Student: How does a nanobody grip a site where greasy strand side chains lie among charged residues and exposed loop backbone? The target is a bacterial GIY-YIG domain-containing protein.

Target: MDLHLKWHQPLSLTDDSANNGVYAVNLDPIPSTPGIYIFLRVHGATAECLYVGKANKLKERVKTQLNNSKLMQGIKNADAGKRRLLFGEFVPKKGQQQKNLLTIERTLIRHYLSIGDQLLNIKGTGLVKNSVSSERPVLKKFIPRVIYFEK

Starting nanobody: EVQLQASGGGFVQPGGSLRLSCAASGYSSLYTAMGWFRQAPGKEREFVSAINLINGDDTYYADSVKGRFTISRDNSKNTVYLQMNSLRAEDTATYYCAPGLVVTENWKPEDVDYWGQGTQVTVSS

Predicted complex (target, then binder):
């Protein structure tokens, strides 16, 4: 099965403390279509995924998440860098449906966990962490030190 | 060890051609796009062209270079090229490559988080 996402140009999160919020983002470019959104930080050559989410309607879901104080504060408290929102529309092929977004989300979460990103997703989620680990860090260009998988 | 090195600049007559190369490695895998910017003396740095290395290698061009410049990449995905044809005096600038997350023709210098070294292009009769 090949699940396809069409990614859009990232948006910047801006300080919203003047409106008693944490972050704001321009919602206008975000479509109301099914897809995946990623909150991330960028600091020079480093980019780190902070949170992966799925949505039946991307714009509406992002608007809701901007009001999720625990999530927004977690994003604010991450390591240094500009906070950005990356989003990708799910482009279903024949026989694919919106329920496949769960597979995409779980795959991306496991991918970014495996490369060492500190995801906010895993707090209190009940996500089963199955892993293969390697003791020799000199191999990490080819084999991540920890690879998460779904049983 | 991040590498982001632009090369292939030089002197060329108006109407001539040059091919720039950008060799890139060592930055985050979230950087899935590459682009070219240029800066003429006394001017601000401006967008020239970009290629997304996901979504089927979508390409974008500034209006001033459409039809004259072509962005491409090699099969290894480690090198991005800018083929510059029908060069004009106005194309004289230092050309910089930069990685991006996902980019369009609206990619601005202030959206760039990491710059490579530039290569000089001089178009003169």
């Amino acid at each position: 099965m090949d699940l396809h996402l069409k990614w859009h140009q990232p948006l910047s999160l801006t300080d919203d403390s003047a409106n008693n919020g944490v972050y704001a983002v321009n919602l206008d470019p975000i479509p109301s279509t099914p897809g995946i959104y990623i909150f991330l930080r960028v600091h020079g050559a480093t980019a780190e995924c902070l949170y992966v989410g799925k949505a039946n309607k991307l714009k509406e879901r992002v608007k809701t998440q901007l009001n999720n104080s625990k999530l927004m504060q977690g994003i604010k408290n991450a390591d240094a860098g500009k906070r950005r929102l990356l989003f990708g529309e799910f482009v279903p092929k024949k026989g694919q449906q919106q329920k496949n977004l769960l597979t995409i989300e779980r795959t991306l979460i496991r991918h970014y966990l495996s490369i060492g990103d500190q995801l906010l997703n895993i707090k209190g989620t009940g996500l089963v962490k199955n892993s293969v680990s390697s003791e020799r860090p000199v191999l990490k260009k080819f084999i991540p030190r920890v690879i998460y998988f779904e049983k | 060890e991040v590498q982001l090195q632009a090369s292939g600049g030089g002197f060329v007559q108006p109407g001539g051609s040059l091919r720039l190369s950008c060799a890139a490695s060592g930055y985050s895998s979230l950087y899935t796009a590459m682009g070219w910017f240029r800066q003429a003396p006394g001017k601000e740095r401006e967008f020239v062209s970009a290629i997304n290395l996901i979504n089927g290698d979508d390409t974008y061009y500034a209006d001033s270079v459409k039809g004259r410049f072509t962005i491409s990449r090699d099969n290894s995905k480690n090198t991005v090229y800018l083929q510059m044809n029908s060069l004009r005096a106005e194309d004289t600038a230092t050309y910089y490559c930069a990685p991006g997350l996902v980019v369009t023709e609206n990619w601005k210098p202030e959206d760039v988080d990491y710059w490579g070294q530039g290569t000089q292009v001089t178009v003169s009769s």

Tutor: It has to cover the nonpolar patches while giving polar groups partners. Here CDR1 meets the target's Gly44 to Ala47, while CDR2 and CDR3 reach its Trp7 to Pro10 stretch. Numbering is sequential along each chain. All structures and binding effects we discuss are computed, not measured.

Student: In the binder's CDR3, Leu101 rests on the target's Pro10 and Leu40, and Glu110 grazes Lys82. True or false: Leu101Ile with Glu110Thr boosts predicted affinity.

Tutor: True, it goes up, and this becomes the incumbent, our best design so far. Ile101 touches Pro10 and Leu86, taking over the Leu86 contact from binder Val102, while Thr110 brushes Lys82 and Arg84. Isoleucine's branching may suit this patch, but the trial cannot separate the mutations.

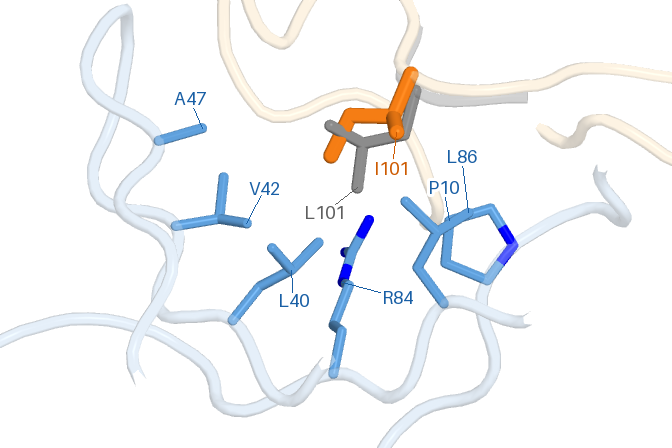
Leu101Ile near target Pro10, Leu40 and Leu86, with the old side chain gray, the new one orange and target residues blue. These views use one predicted model apiece and draw its polar contacts as dashes; the text follows the consensus of the predictions, so the two can differ.

Student: Ile101 now sits on Pro10 and Leu86, and binder Thr104 hydrogen-bonds to target Gln9 through backbone and side chain. Is Ile101Leu with Thr104Ile predicted to bind less well than the incumbent?

Tutor: Yes, far less well, and no reliable complex emerges. Isoleucine lacks threonine's hydroxyl, which may deprive Gln9 of a partner, though the return to leucine could contribute.

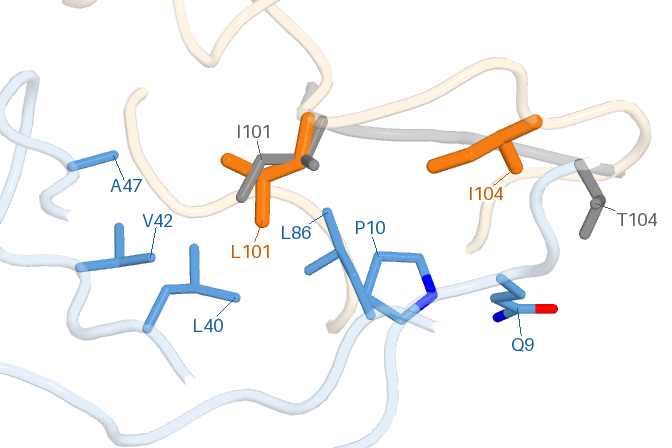
Ile101Leu and Thr104Ile near target Gln9, Pro10 and Leu86.

Student: CDR1's Leu30 contacts the target's Leu40, Ala47, Glu48 and Tyr112. CDR2's Asn55 lies against Lys6 and Trp7, hydrogen-bonding to the Trp7 backbone. Describe the change in predicted affinity from Leu30Met with Asn55Met.

Tutor: It falls sharply. Met30 keeps all but Glu48, whereas Met55 abandons its old partners for His4. Methionine cannot replace the amide's hydrogen bond, a plausible cost, though neither mutation is tested alone.

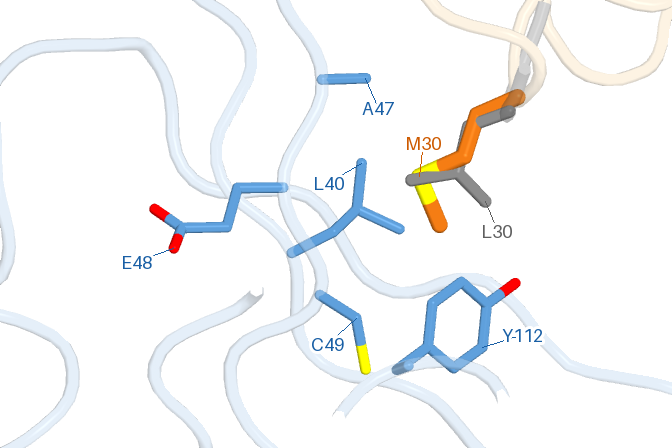
Leu30Met near target Leu40, Ala47, Glu48 and Tyr112.

Student: Ile101 touches Pro10 and Leu86, and Thr110 only skims Lys82 and Arg84. True or false: Ile101Tyr with Thr110Trp raises predicted affinity.

Tutor: False; it drops steeply, with no dependable pose. Both replacements add large rings, so crowding is possible at either position.

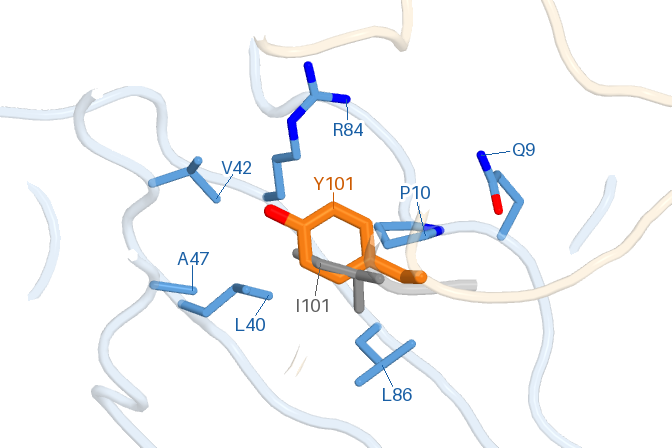
Ile101Tyr near target Pro10, Leu40 and Leu86.

Student: CDR1's Tyr31 leans on target Ala45 and hydrogen-bonds to the Gly44 backbone. Would Tyr31Trp be expected to bind less well than the incumbent?

Tutor: Yes, much less well, and its placement becomes uncertain. The wider, fused ring of tryptophan may not fit beside this target loop.

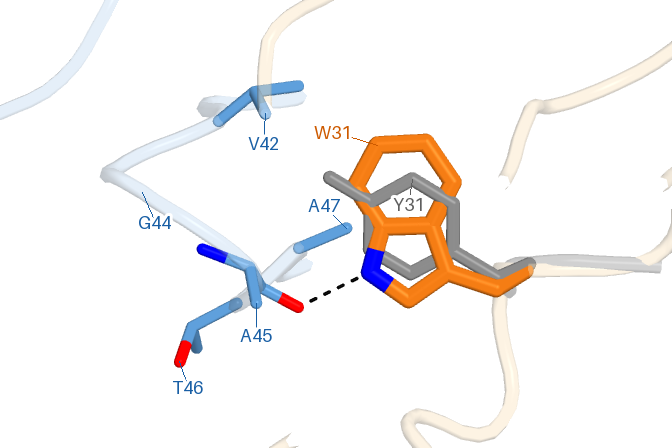
Tyr31Trp near target Gly44 and Ala45.

Student: CDR1's Tyr27 also rests on Ala45. What does Tyr27Trp do to predicted affinity?

Tutor: It rises, and Trp27 is carried forward. The new ring still lies on Ala45, while binder Leu30 loses Glu48 and binder Tyr114 loses Ala45. The contacts do not explain the gain, though a broader ring might cover the loop better.

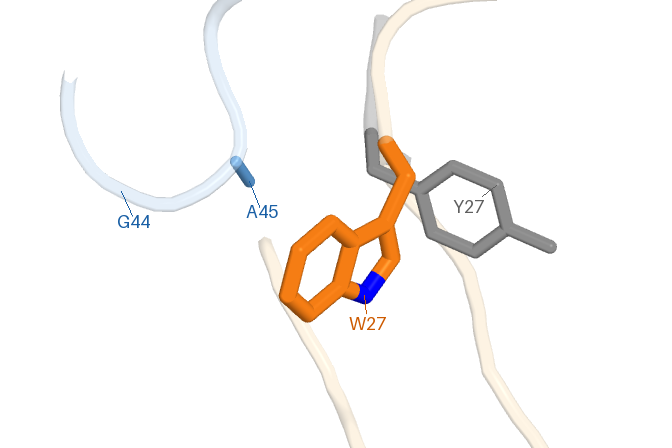
Tyr27Trp near target Gly44 and Ala45.

Student: CDR1's Gly26 scarcely reaches Ala45, and Ile101 sits on Pro10 and Leu86. True or false: Gly26Asp with Ile101Leu improves predicted affinity.

Tutor: False; it goes far down. Asp26 forms a salt bridge with target Lys141, and Leu101 trades Leu86 for Leu40. Binder Tyr31 and Tyr114 pick up contacts, but Trp27 leaves Ala45, and Ser28 loses its backbone hydrogen bond to Ala45 and its packing on Ala47. CDR1 seems to shift, at a cost the salt bridge may not repay.

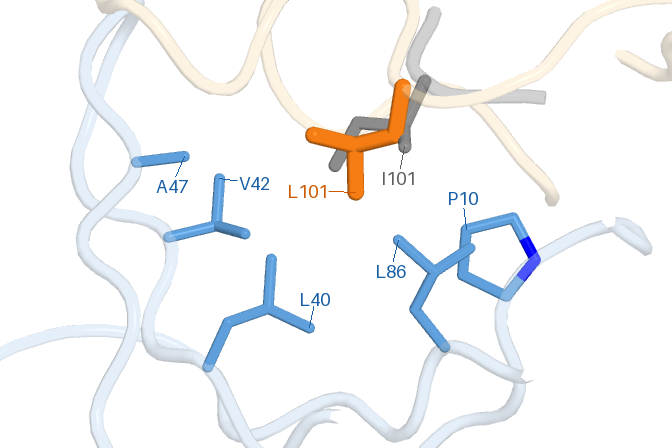
Ile101Leu near target Pro10, Leu40 and Leu86.

Student: Asn55 touches Lys6 and bonds to the Trp7 backbone, while Ile101 keeps its usual partners. Is Asn55Ser with Ile101Leu predicted to bind less well than the incumbent?

Tutor: Yes, by a wide margin, and no convincing arrangement is found. Serine may be too short to reach Trp7. However, Leu101 keeps appearing in poor variants, so Ser55 cannot take the blame alone.

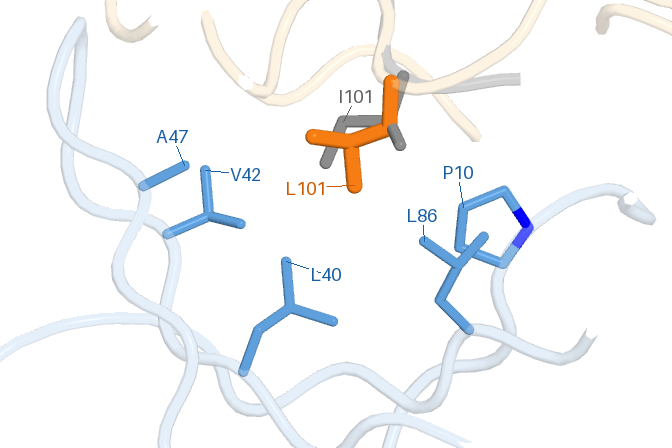
Ile101Leu beside target Pro10, Leu40 and Leu86.

Student: Leu30 contacts Ala47 and Tyr112, and CDR3's Val102 nestles against the target's Trp7, His8 and Gln9. How does predicted affinity respond to Leu30Met with Val102Leu?

Tutor: It falls. Both new residues keep the old partners, and Trp27 gains Gly44, but CDR2 suffers: Ile54 leaves Trp7, and Asn55 loses Lys6 and its hydrogen bond. Perhaps the longer Leu102 nudges CDR2 away, although Met30 may also matter.

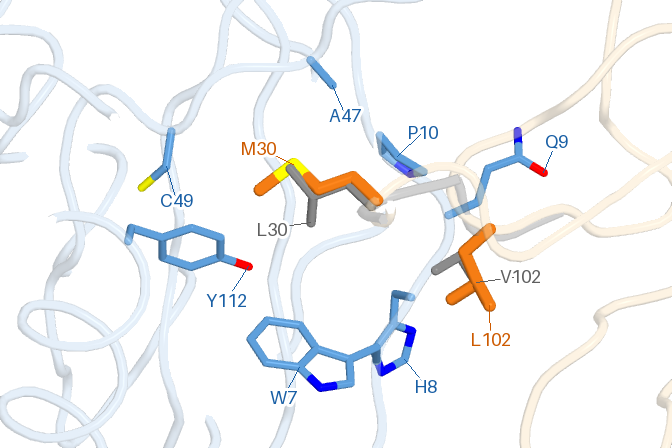
Val102Leu and Leu30Met near target Trp7, His8, Gln9, Ala47 and Tyr112.

Student: Ile101 lies on Pro10 and Leu86, and the backbone of CDR3's Asp111 hydrogen-bonds to target Arg84. True or false: Ile101Phe with Asp111Trp boosts predicted affinity.

Tutor: False; it declines greatly, leaving no trustworthy pose. The pair adds bulk and removes a negative charge near an arginine, and either could hurt.

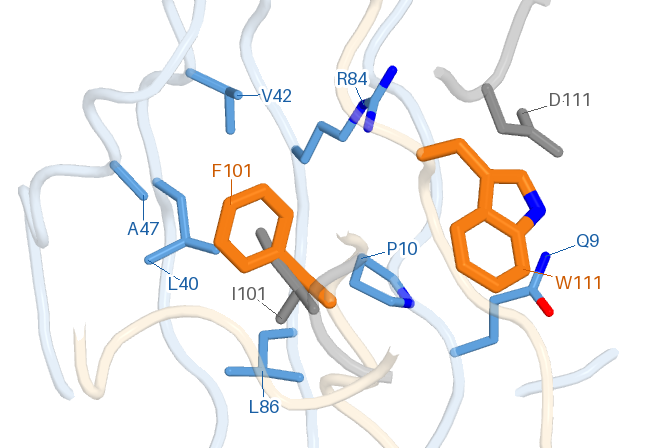
Ile101Phe and Asp111Trp laid onto the incumbent's pose, near target Pro10, Arg84 and Leu86.

Student: Ile101 and Val102 together cover Trp7 through Pro10, plus Leu86. Would Ile101Leu with Val102Ala be expected to bind less well than the incumbent?

Tutor: Yes, far less well. Leu101 touches Pro10, Leu40 and Arg84, Ala102 reaches only Pro10, and Thr104 loses its side-chain hydrogen bond to Gln9. Alanine is probably too small to fill valine's place, with leucine again clouding the attribution.

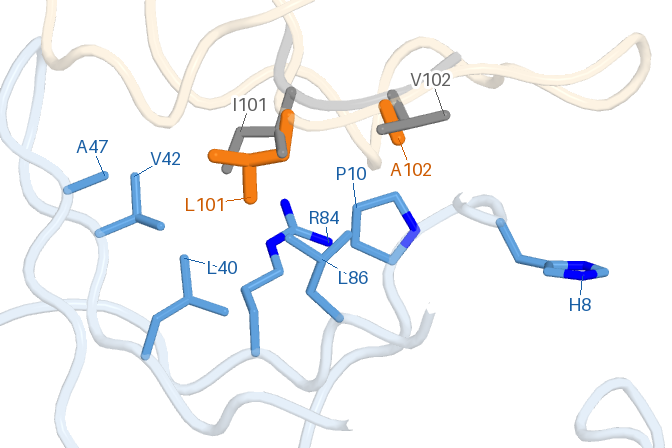
Ile101Leu and Val102Ala near target His8, Pro10, Leu40 and Arg84.

Student: Thr104 holds Gln9 through backbone and hydroxyl. Describe the change in predicted affinity from Thr104Ser.

Tutor: It holds about steady, so the incumbent keeps threonine. Ser104 preserves the hydrogen bonding, and binder Trp107 and Asp111 also engage Gln9. Threonine's methyl group appears dispensable.

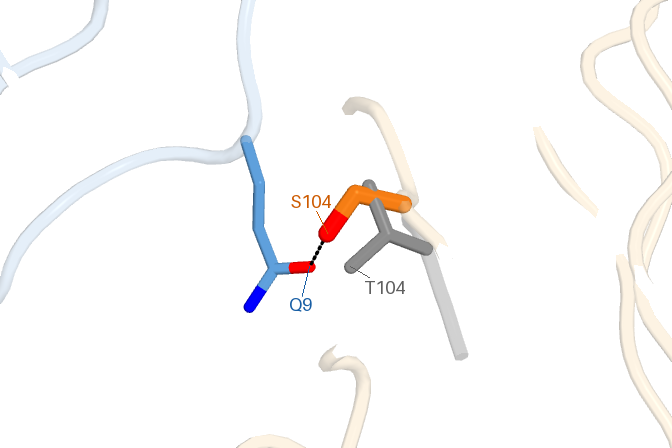
Thr104Ser beside target Gln9.

Student: Leu30 touches Ala47 and Tyr112, while Tyr31 rests on Ala45 and bonds to Gly44. True or false: Leu30Phe with Tyr31Phe increases predicted affinity.

Tutor: True, it goes up, and both enter the incumbent. Phe30 keeps leucine's partners and adds the target's Ile38, Cys49 and Leu86. Phe31 stays on Ala45 without the hydrogen bond, so that bond is not essential. Fuller coverage of the nonpolar patch by Phe30 is the likely benefit, though the trial does not isolate it.

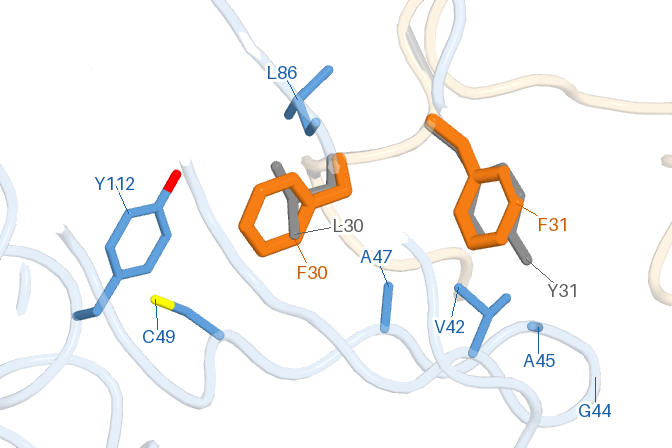
Leu30Phe and Tyr31Phe near target Ala45, Ala47, Cys49, Leu86 and Tyr112.

Student: Val102 still packs against Trp7, His8 and Gln9. Is Val102Glu predicted to bind less well than the incumbent?

Tutor: Yes, dramatically so, and the model cannot place it with confidence. Glutamate is longer and charged, and shielding a carboxylate from water in this snug spot is probably costly.

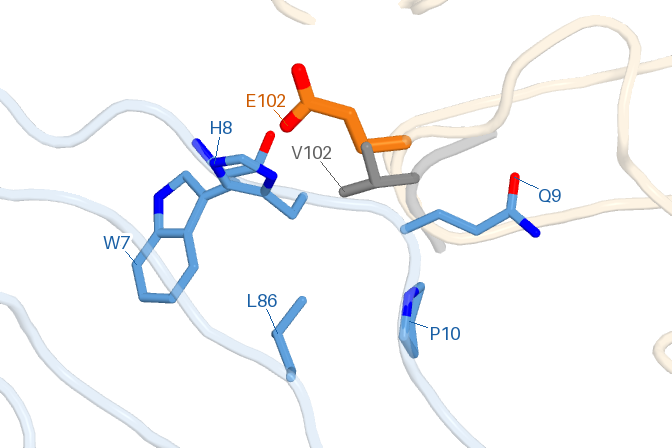
Val102Glu laid onto the incumbent's pose, near target Trp7, His8 and Gln9.

Student: Phe30 spans Ile38, Ala47, Cys49, Leu86 and Tyr112. What happens to predicted affinity with Phe30Arg?

Tutor: It falls. Arg30 keeps Ala47 and Tyr112, hydrogen-bonds to the Ala47 backbone and forms a salt bridge with target Asp117, but gives up Ile38, Cys49 and Leu86. Binder Phe31 gains Thr46 and Ala47 as Ser28 loses them. The new polar contacts apparently cannot replace the ring's packing.

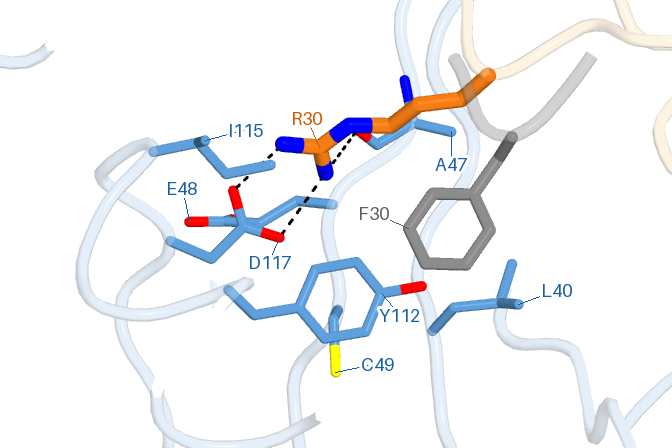
Phe30Arg near target Ala47, Cys49, Tyr112 and Asp117.

Student: Ile101 remains on Pro10 and Leu86. True or false: Ile101Phe by itself boosts predicted affinity.

Tutor: False; it plunges, and no credible pose results. Phenylalanine alone is enough to do the damage, which suggests this space is too tight for a ring and fits the earlier aromatic variants there.

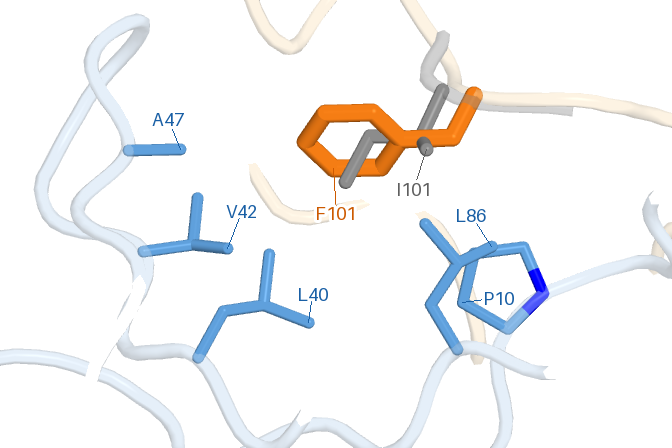
Ile101Phe near target Pro10, Leu40 and Leu86.

Student: Which design comes out best overall?

Tutor: The one carrying Tyr27Trp, Leu30Phe, Tyr31Phe, Leu101Ile and Glu110Thr. It is predicted to bind far better than the start, with a confidently modelled interface.

Final nanobody: EVQLQASGGGFVQPGGSLRLSCAASGWSSFFTAMGWFRQAPGKEREFVSAINLINGDDTYYADSVKGRFTISRDNSKNTVYLQMNSLRAEDTATYYCAPGIVVTENWKPTDVDYWGQGTQVTVSS

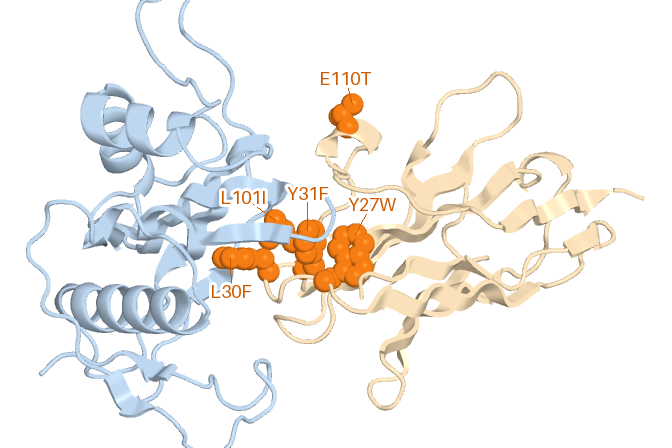
The whole final complex, with the target pale blue, the binder pale orange and side chains that differ from the start as orange spheres.

Student: So what does this target want from a binder?

Tutor: In CDR1, the predictions favor phenylalanine at 30 over the target's Ile38, Cys49, Leu86 and Tyr112. Around Ala45 they favor tryptophan at 27 and a single aromatic ring at 31, with Ser28 hydrogen-bonding to the Ala45 and Ala47 backbone.

In CDR3, they favor compact, branched side chains: isoleucine at 101 on Pro10 and Leu86, and valine at 102 against Trp7 to Gln9. A small hydroxyl residue at 104 suits Gln9. The backbones of Thr110 and Asp111 bond to Lys82 and Arg84, and Asp113 pairs with Arg84. In CDR2, Ile54 covers Trp7, and keeping Asn55 looks prudent, although it is only ever changed alongside another residue.

They argue against rings at 101, tryptophan at 31, glutamate at 102, and gaining a salt bridge at the expense of close nonpolar packing.